Tuning a nanobody against a VOC domain-containing protein

The target, a VOC domain-containing protein from unclassified Candidatus Epulonipiscium: MLDHINLVVPNLEEAEKFYVGVLGFTISGDFMTPNNVRYLFVTKDGVTYEMVENKDLKVAKVGHIAIRSTDIESDYKELEAKGAKMQGPIGQADFIFNGVRFFFIEAPNGESVEYIQLL

The starting nanobody: QVQLQESGGGLVQAGDSLRLSCAASGRTDSINAMGWFRQAPGKEREFVAASDGKTYYADSVKGRFTISRNNAKNTVYLQMNSLKPEDTAVYYCVAAINWNIYNPFYFSFYDYWGQGTQVTVSS

Predicted complex (target, then binder):
Amino acid sequence: MLDHINLVVPNLEEAEKFYVGVLGFTISGDFMTPNNVRYLFVTKDGVTYEMVENKDLKVAKVGHIAIRSTDIESDYKELEAKGAKMQGPIGQADFIFNGVRFFFIEAPNGESVEYIQLL
Amino acid sequence: QVQLQESGGGLVQAGDSLRLSCAASGRTDSINAMGWFRQAPGKEREFVAASDGKTYYADSVKGRFTISRNNAKNTVYLQMNSLKPEDTAVYYCVAAINWNIYNPFYFSFYDYWGQGTQVTVSS
């Protein structure tokens, strides 16, 4: 199950105005890291964007897709055994929702894929 | 637009020390973290160390490598002590803008990459 699409945008305030005000998305999460990086989640009809800002971009880009996991330890082991390009160990972020566990892999064409388990 | 330039690589003997430097230029006011990855021939990119005010190390270098940062000069340093042949790699300087550094292992967190500097440790 797709959990979210990470969308990296040059201007997060403008993206919020457009997705919420024009496209009719609702804010499903709005979090701040300890390093003052905003993570804005907007949802419509089962589609969720995880939006973060990078002011150096000229054009927005997809940073990664995230797959919902119900057993992230098992998913990690299975992907590693299949030879997937693992990008470090299972991590945890407590600032998002009630906490999440996650890991990343690099697909053959260089895109990042996240597995995320909500706590 | 950030440009990263590494220096300090070279050929050394096992047990020696080297200090890598990386200077950032351009729009440096938005850099939240700087660090180092390395890539040995035929291997994947590997996280080495990073700093966002706190320091982070891969287990393979902990206790031997020290990262430090001069924010006024937008420069990061990697002091590499007790070098081993296994440390032979191209070392890349990296920088991140407005990203969560809680998971420094993921290369996708780093927006800017240097050209790399070769470190060779002979036995």
């Amino acid at each position: 199950m797709l959990d979210h699409i990470n969308l990296v945008v040059p201007n997060l305030e403008e993206a919020e105005k457009f997705y919420v005000g024009v496209l009719g998305f609702t804010i499903s999460g709005d979090f701040m890291t300890p390093n003052n990086v905003r993570y804005l989640f907007v949802t419509k009809d089962g589609v969720t964007y995880e939006m973060v800002e990078n002011k150096d971009l000229k054009v927005a880009k997809v940073g990664h897709i995230a797959i919902r996991s119900t057993d992230i330890e098992s998913d990690y082991k299975e992907l590693e055994a299949k030879g997937a390009k693992m990008q470090g160990p299972i991590g945890q972020a407590d600032f998002i929702f009630n906490g999440v566990r996650f890991f990343f892999i690099e697909a053959p064409n260089g895109e990042s894929v996240e597995y995320i388990q909500l706590l | 637009q950030v440009q990263l330039q590494e220096s300090g690589g070279g050929l050394v003997q096992a047990g020696d020390s080297l200090r890598l430097s990386c200077a950032a230029s351009g729009r440096t006011d938005s850099i939240n973290a700087m660090g180092w990855f390395r890539q040995a021939p035929g291997k994947e990119r590997e996280f080495v160390a990073a700093s966002d005010g706190k320091t982070y190390y891969a287990d393979s270098v902990k206790g031997r490598f020290t990262i430090s940062r001069n924010n006024a000069k937008n420069t990061v340093y990697l002091q590499m002590n007790s070098l081993k042949p296994e440390d032979t790699a191209v070392y890349y300087c990296v920088a991140a803008i407005n990203w969560n550094i809680y998971n420094p292992f993921y290369f996708s967190f780093y927006d800017y990459w240097g050209q790399g500097t070769q470190v060779t440790v002979s036995s």

The binder's CDR3 lies across target strands and loops, meeting an aromatic patch at target F102, F103 and F104 and the neighbouring Q87 to P89 loop. CDR1 reaches target D56, and the framework approaches target K85 and E106. Numbering is sequential along each chain. All structures and outcomes here are computed, and none is confirmed by experiment.

1. The starting nanobody is the first working design. In its CDR3, I97 grazes target N54 and D56, N100 touches target F95, and Y106 lies against the aromatic patch while hydrogen-bonding to the target P89 backbone. Would you keep I97R+N100Y+Y106F or drop it? Drop it; predicted binding suffers. The variant cannot be placed reliably on the target. Losing the Y106 hydroxyl may matter, but any of the three mutations could be responsible.

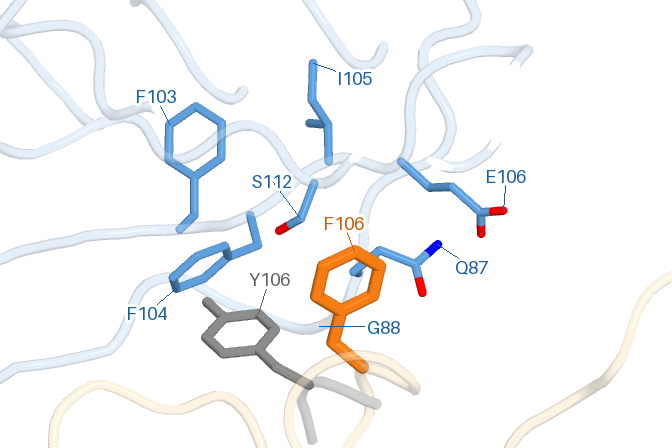
Binder Y106F beside target Q87, G88, F103 and F104, with the old side chain gray, the new one orange and target residues blue. In every panel, a dashed line is a polar contact in that particular model; the description keeps to bonds found in a majority of the models.

2. R27S+Y106F removes that same hydroxyl and the CDR1 arginine that forms a salt bridge with target D56. Is this a worse binder than the working design? Yes, it is predicted to bind worse. Its placement is uncertain. Both mutations remove polar groups that have partners on the target, so either could account for the loss.

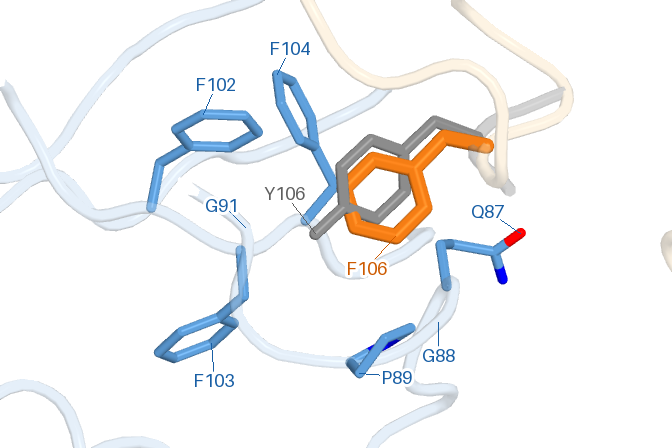
Binder Y106F with target P89, G91, F102 and F104.

3. Binder W99, in CDR3, only brushes target V37. What's the likely effect of W99E? A loss in predicted binding. No dependable pose emerges, and so light a contact hardly explains the result. The large ring may support the loop's shape, or a carboxylate may sit poorly beside the nonpolar valine.

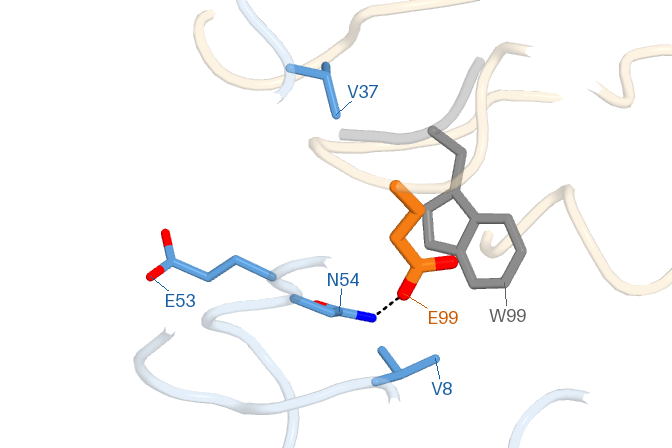
Binder W99E near target V37, E53 and N54.

4. In CDR3, binder Y102 has no lasting target contact, F107 rests against target Q87 and E106, and Y112 hydrogen-bonds to target D56. Would you keep Y102Q+F107I+Y112N? Drop it; modelled binding weakens. The new contacts are unresolved. Removing three aromatic rings at once plausibly costs both contact surface and loop support.

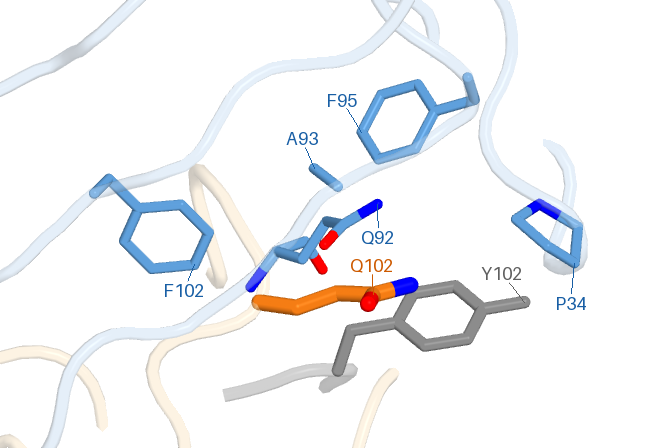
Binder Y102Q near target P34, A93 and F95.

5. Binder N103, in CDR3, sits against target F102. Does N103F make a worse binder than the working design? No, it is predicted to bind better, and it becomes the working design. The new ring meets the same target phenylalanine, probably suiting that nonpolar surface better than an amide does. Elsewhere, binder S30 gains a hydrogen bond to target D56, while binder D52 loses one to target N35.

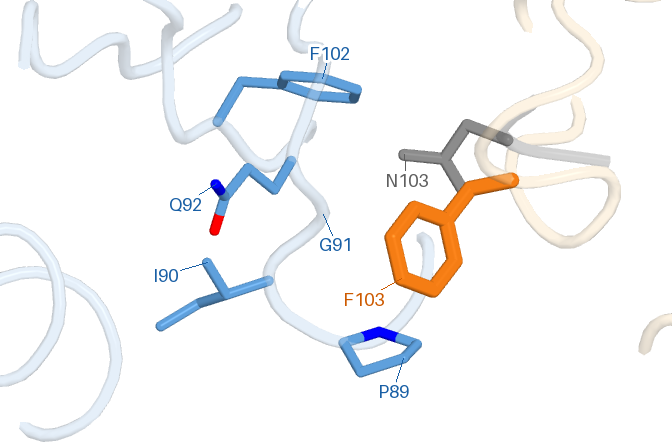
Binder N103F with target P89, G91 and F102.

6. Binder W99 now lightly touches target N35 and V37. What would you expect of W99T? Likely a loss in computed binding. The variant has no trustworthy placement. Since neutral threonine loses ground as glutamate does, the missing bulky ring is a better shared explanation than charge.

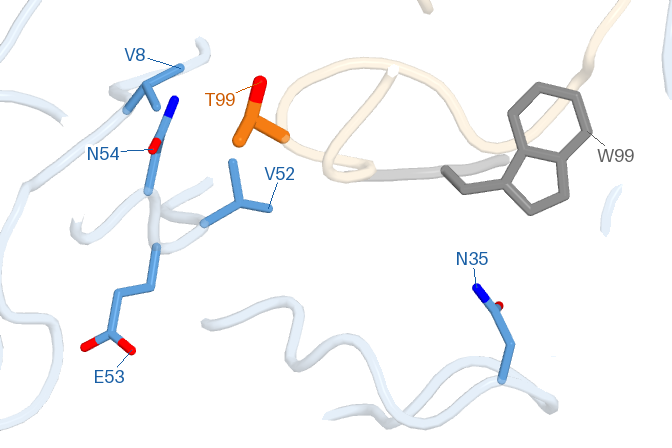
Binder W99T, laid onto the earlier design's pose, near target N35, V52, E53 and N54.

7. In CDR3, binder I101 touches target P34, and Y106 covers the aromatic patch with hydrogen bonds to the backbone of target P89, G91 and F102. Binder F107 lies along target Q87 and E106, its backbone bonding to Q87. Keep or drop I101V+Y106L+F107E? Drop it; predicted binding suffers badly. No pose is well defined. Leucine cannot supply tyrosine's side-chain hydrogen bonds, and glutamate may repel target E106, though neither effect is isolated.

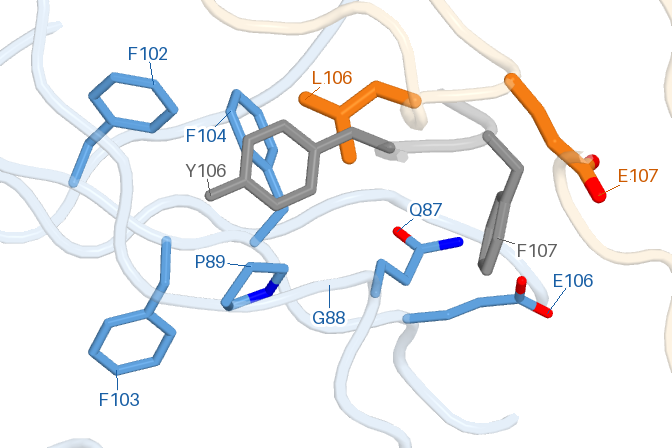
Binder Y106L+F107E with target Q87, P89, F102, F104 and E106.

8. Binder I97 skims target N54 and D56, while its neighbour N98 contacts target V37 and V52 and hydrogen-bonds to the target E53 backbone. Is the binder worse after I97E+N98R? Yes, it is expected to bind far worse. With the new contacts unknown, one can only infer that glutamate is unwelcome near target D56, or that arginine is too long and charged for the space by the valines.

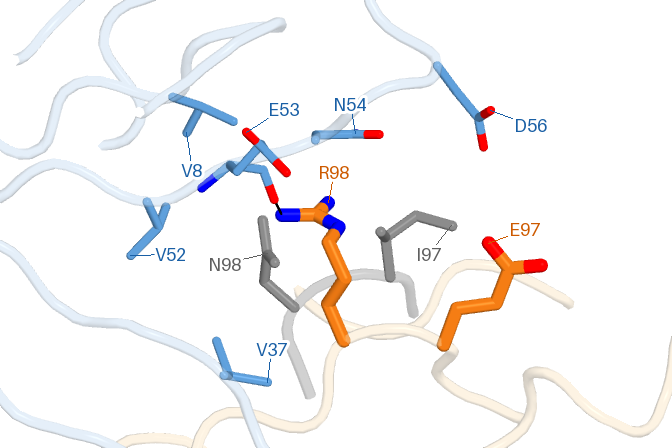
Binder I97E+N98R near target V37, V52, E53, N54 and D56.

9. Binder F107 leans on target Q87 and E106 and makes a backbone hydrogen bond to Q87. What's the likely effect of F107Q alone? A loss in modelled binding. The complex is no longer predicted with confidence. Glutamine could still make the backbone bond, which suggests that the ring's broad nonpolar face is useful even against polar neighbours.

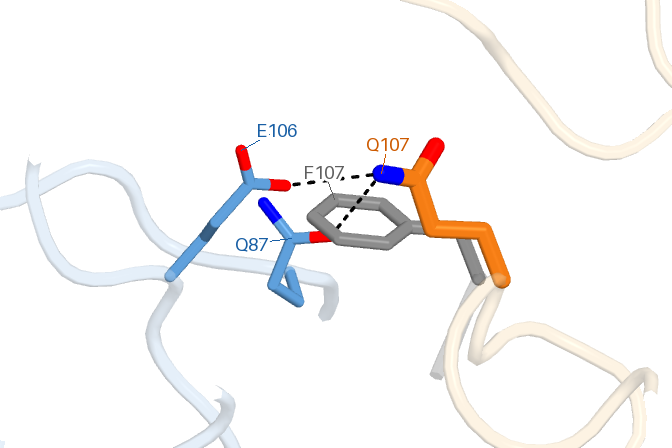
Binder F107Q beside target Q87 and E106.

10. Binder I97 has only glancing contact with target N54 and D56, as W99 does with target N35 and V37, while binder F103 rests on target F102. Would you keep I97V+W99F+F103L? Keep it; predicted binding improves greatly, making this the working design. Binder V97 settles against target N54, the F99 backbone hydrogen-bonds to target N35, and L103 still meets target F102. Binder N100 also gains contact with target Y39, binder F109 reaches target H64, and binder D111 hydrogen-bonds to target N54. Smaller side chains that remain hydrophobic may let the whole loop seat more closely, though no single mutation can take the credit.

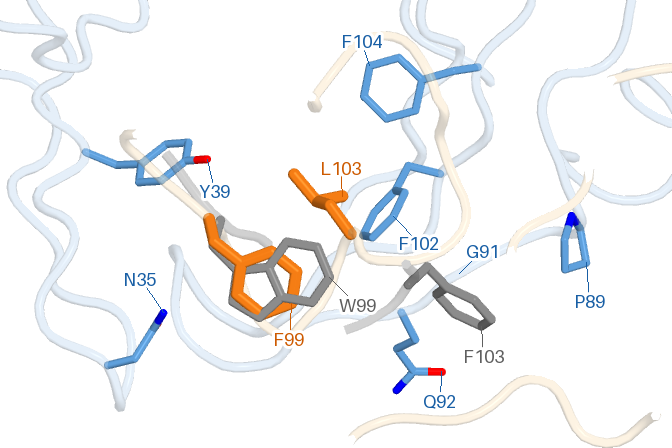
Binder W99F+F103L with target N35, Y39, F102 and F104.

11. Binder I101 contacts target P34 and N35, and Y106 spans target Q87, G88 and the aromatic patch, bonding to the backbone of target P89 and G91. Does I101W+Y106Q leave a worse binder than the working design? Yes, far worse by prediction. No convincing pose is found. Glutamine probably cannot fill the tyrosine's place, and tryptophan may crowd the target loop.

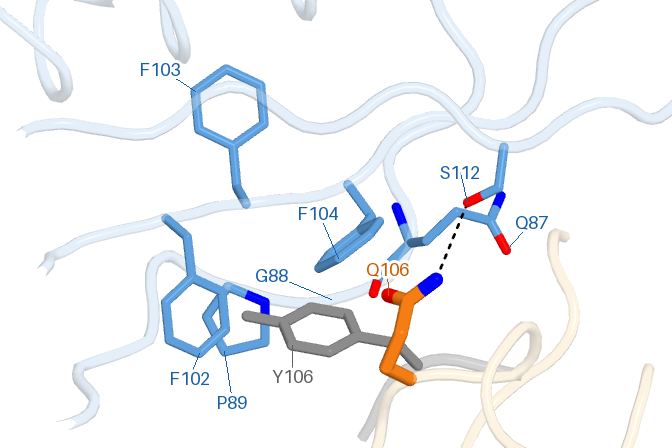
Binder Y106Q with target Q87, P89, F102, F103 and F104.

12. Near Y106 and its contacts with the aromatic patch, binder S108 hydrogen-bonds to target Q87 and S112. What is Y106L+S108N likely to do? It lowers predicted binding. Binder L106 touches only target Q87 and F104, without the tyrosine's hydrogen bonds, and N108 keeps only the bond to target S112. The salt bridge from binder R45 to target E106 disappears, as do binder N100's contacts with target Y39. New contacts from binder Y102 to target F102 and binder F105 to target G88 apparently do not make up for the thinner polar network.

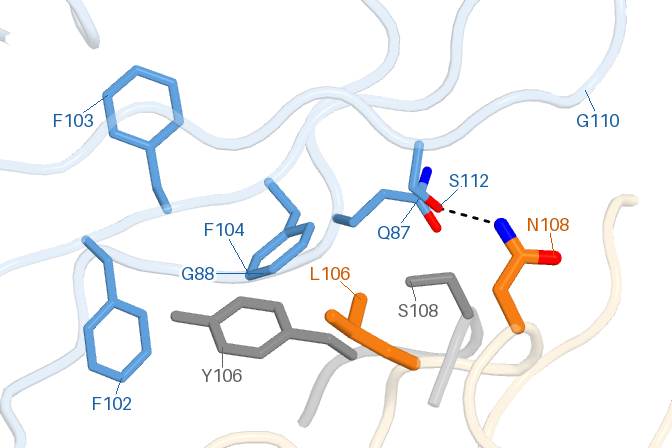
Binder Y106L+S108N with target Q87, F102, F104 and S112.

13. Binder R27 pairs its charge with target D56, and F109, in CDR3, nestles against target H64 and F104. Would you keep R27K+F109Y or drop it? Drop it; computed binding falls sharply, although both swaps are conservative. There is no reliable pose to explain why. The added hydroxyl may fit poorly in a snug space, or lysine may not reproduce arginine's bonding geometry.

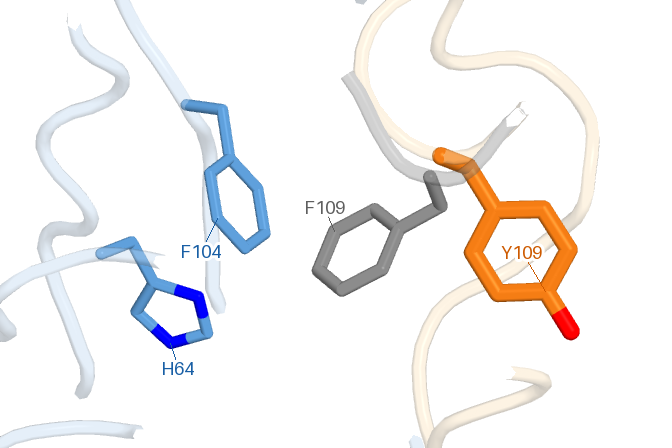
Binder F109Y beside target H64 and F104.

14. In CDR3, binder N98 touches target V37, F105 rests on target P89, and F109 meets target H64 and F104. Is the binder worse after N98I+F105Y+F109L? Yes, it is predicted to bind much worse. Binder I98 reaches target V37, V52, E53 and N54, but Y105 shifts to target G88 and L109 makes no lasting contact. Binder N100 also loses packing against target Y39, and Y106 loses its contact with target G88 and its bond to target G91. These losses seem to outweigh the isoleucine's wider reach.

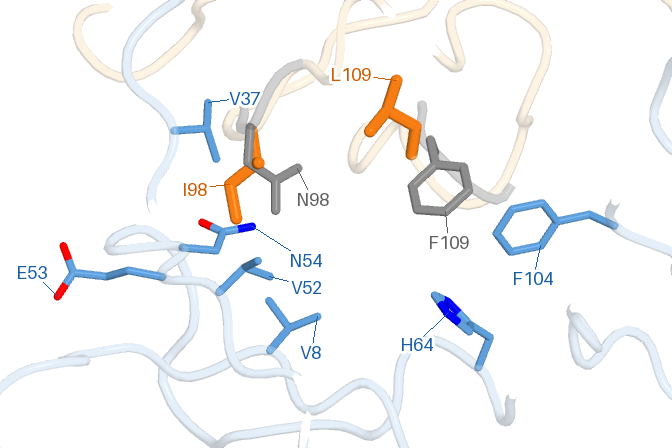
Binder N98I+F109L with target V37, V52, N54, H64 and F104.

15. Binder Y102 now lies against target P34, A93 and F95, while P104, also in CDR3, has no persistent target contact. What's the likely effect of Y102F+P104K? A gain in predicted binding, so both mutations join the working design. Binder F102 keeps the same partners, K104 finds no steady one, and I101 loses contact with target P34 and N35. The contacts do not explain the gain. Phenylalanine may suit those nonpolar neighbours better, or removing proline may relax the loop.

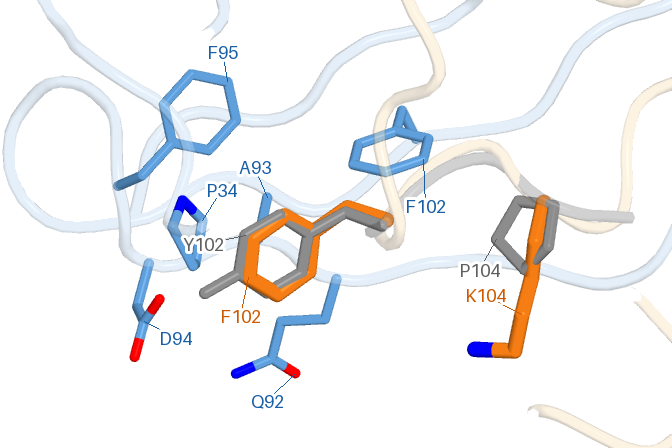
Binder Y102F+P104K near target P34, A93, D94 and F95.

The best design overall carries I97V+W99F+Y102F+N103L+P104K and is predicted to bind far better than the start, with a confidently modelled interface.

Its sequence: QVQLQESGGGLVQAGDSLRLSCAASGRTDSINAMGWFRQAPGKEREFVAASDGKTYYADSVKGRFTISRNNAKNTVYLQMNSLKPEDTAVYYCVAAVNFNIFLKFYFSFYDYWGQGTQVTVSS

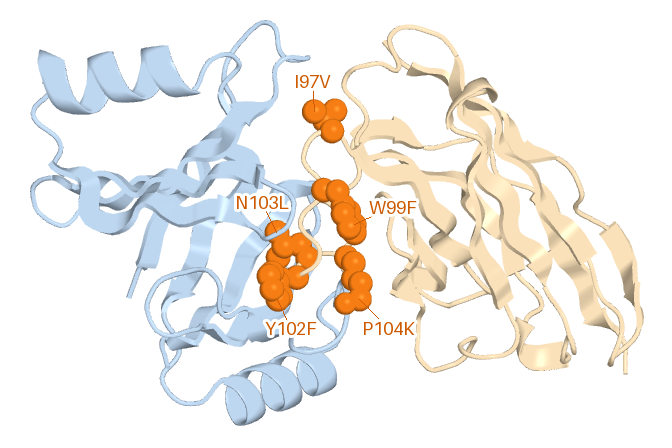
The whole final complex, with the target pale blue, the binder pale orange and side chains that differ from the start as orange spheres.

The predictions favor a CDR3 that combines hydrophobic contact with hydrogen bonds to the target's backbone. Binder Y106 does both, covering the aromatic patch and bonding to target P89, G91 and F102. Every variant replacing it fares worse, though always alongside other mutations. Around it, the favored binder has phenylalanine at 105 against target P89, at 107 against target Q87 and E106, and at 109 against target H64 and F104, with a small polar serine at 108 bonding to target Q87 and S112. Of these, only 107 is tested alone.

Earlier in the loop, the predictions favor a small hydrophobic residue at 97, phenylalanine at 99 and 102, a nonpolar side chain at 103, and asparagines at 98 and 100 that bond to target E53 and Y39 respectively. Lysine at 104 is at least tolerated. Around the rim, binder S30 and Y112 hydrogen-bond to target D56, and framework E44 and R45 form salt bridges with target K85 and E106. The predictions argue against trading the rings at binder 99 or 107 for polar side chains and, less certainly because those mutations come in groups, against charging 97 or 98 or altering Y106 or F109.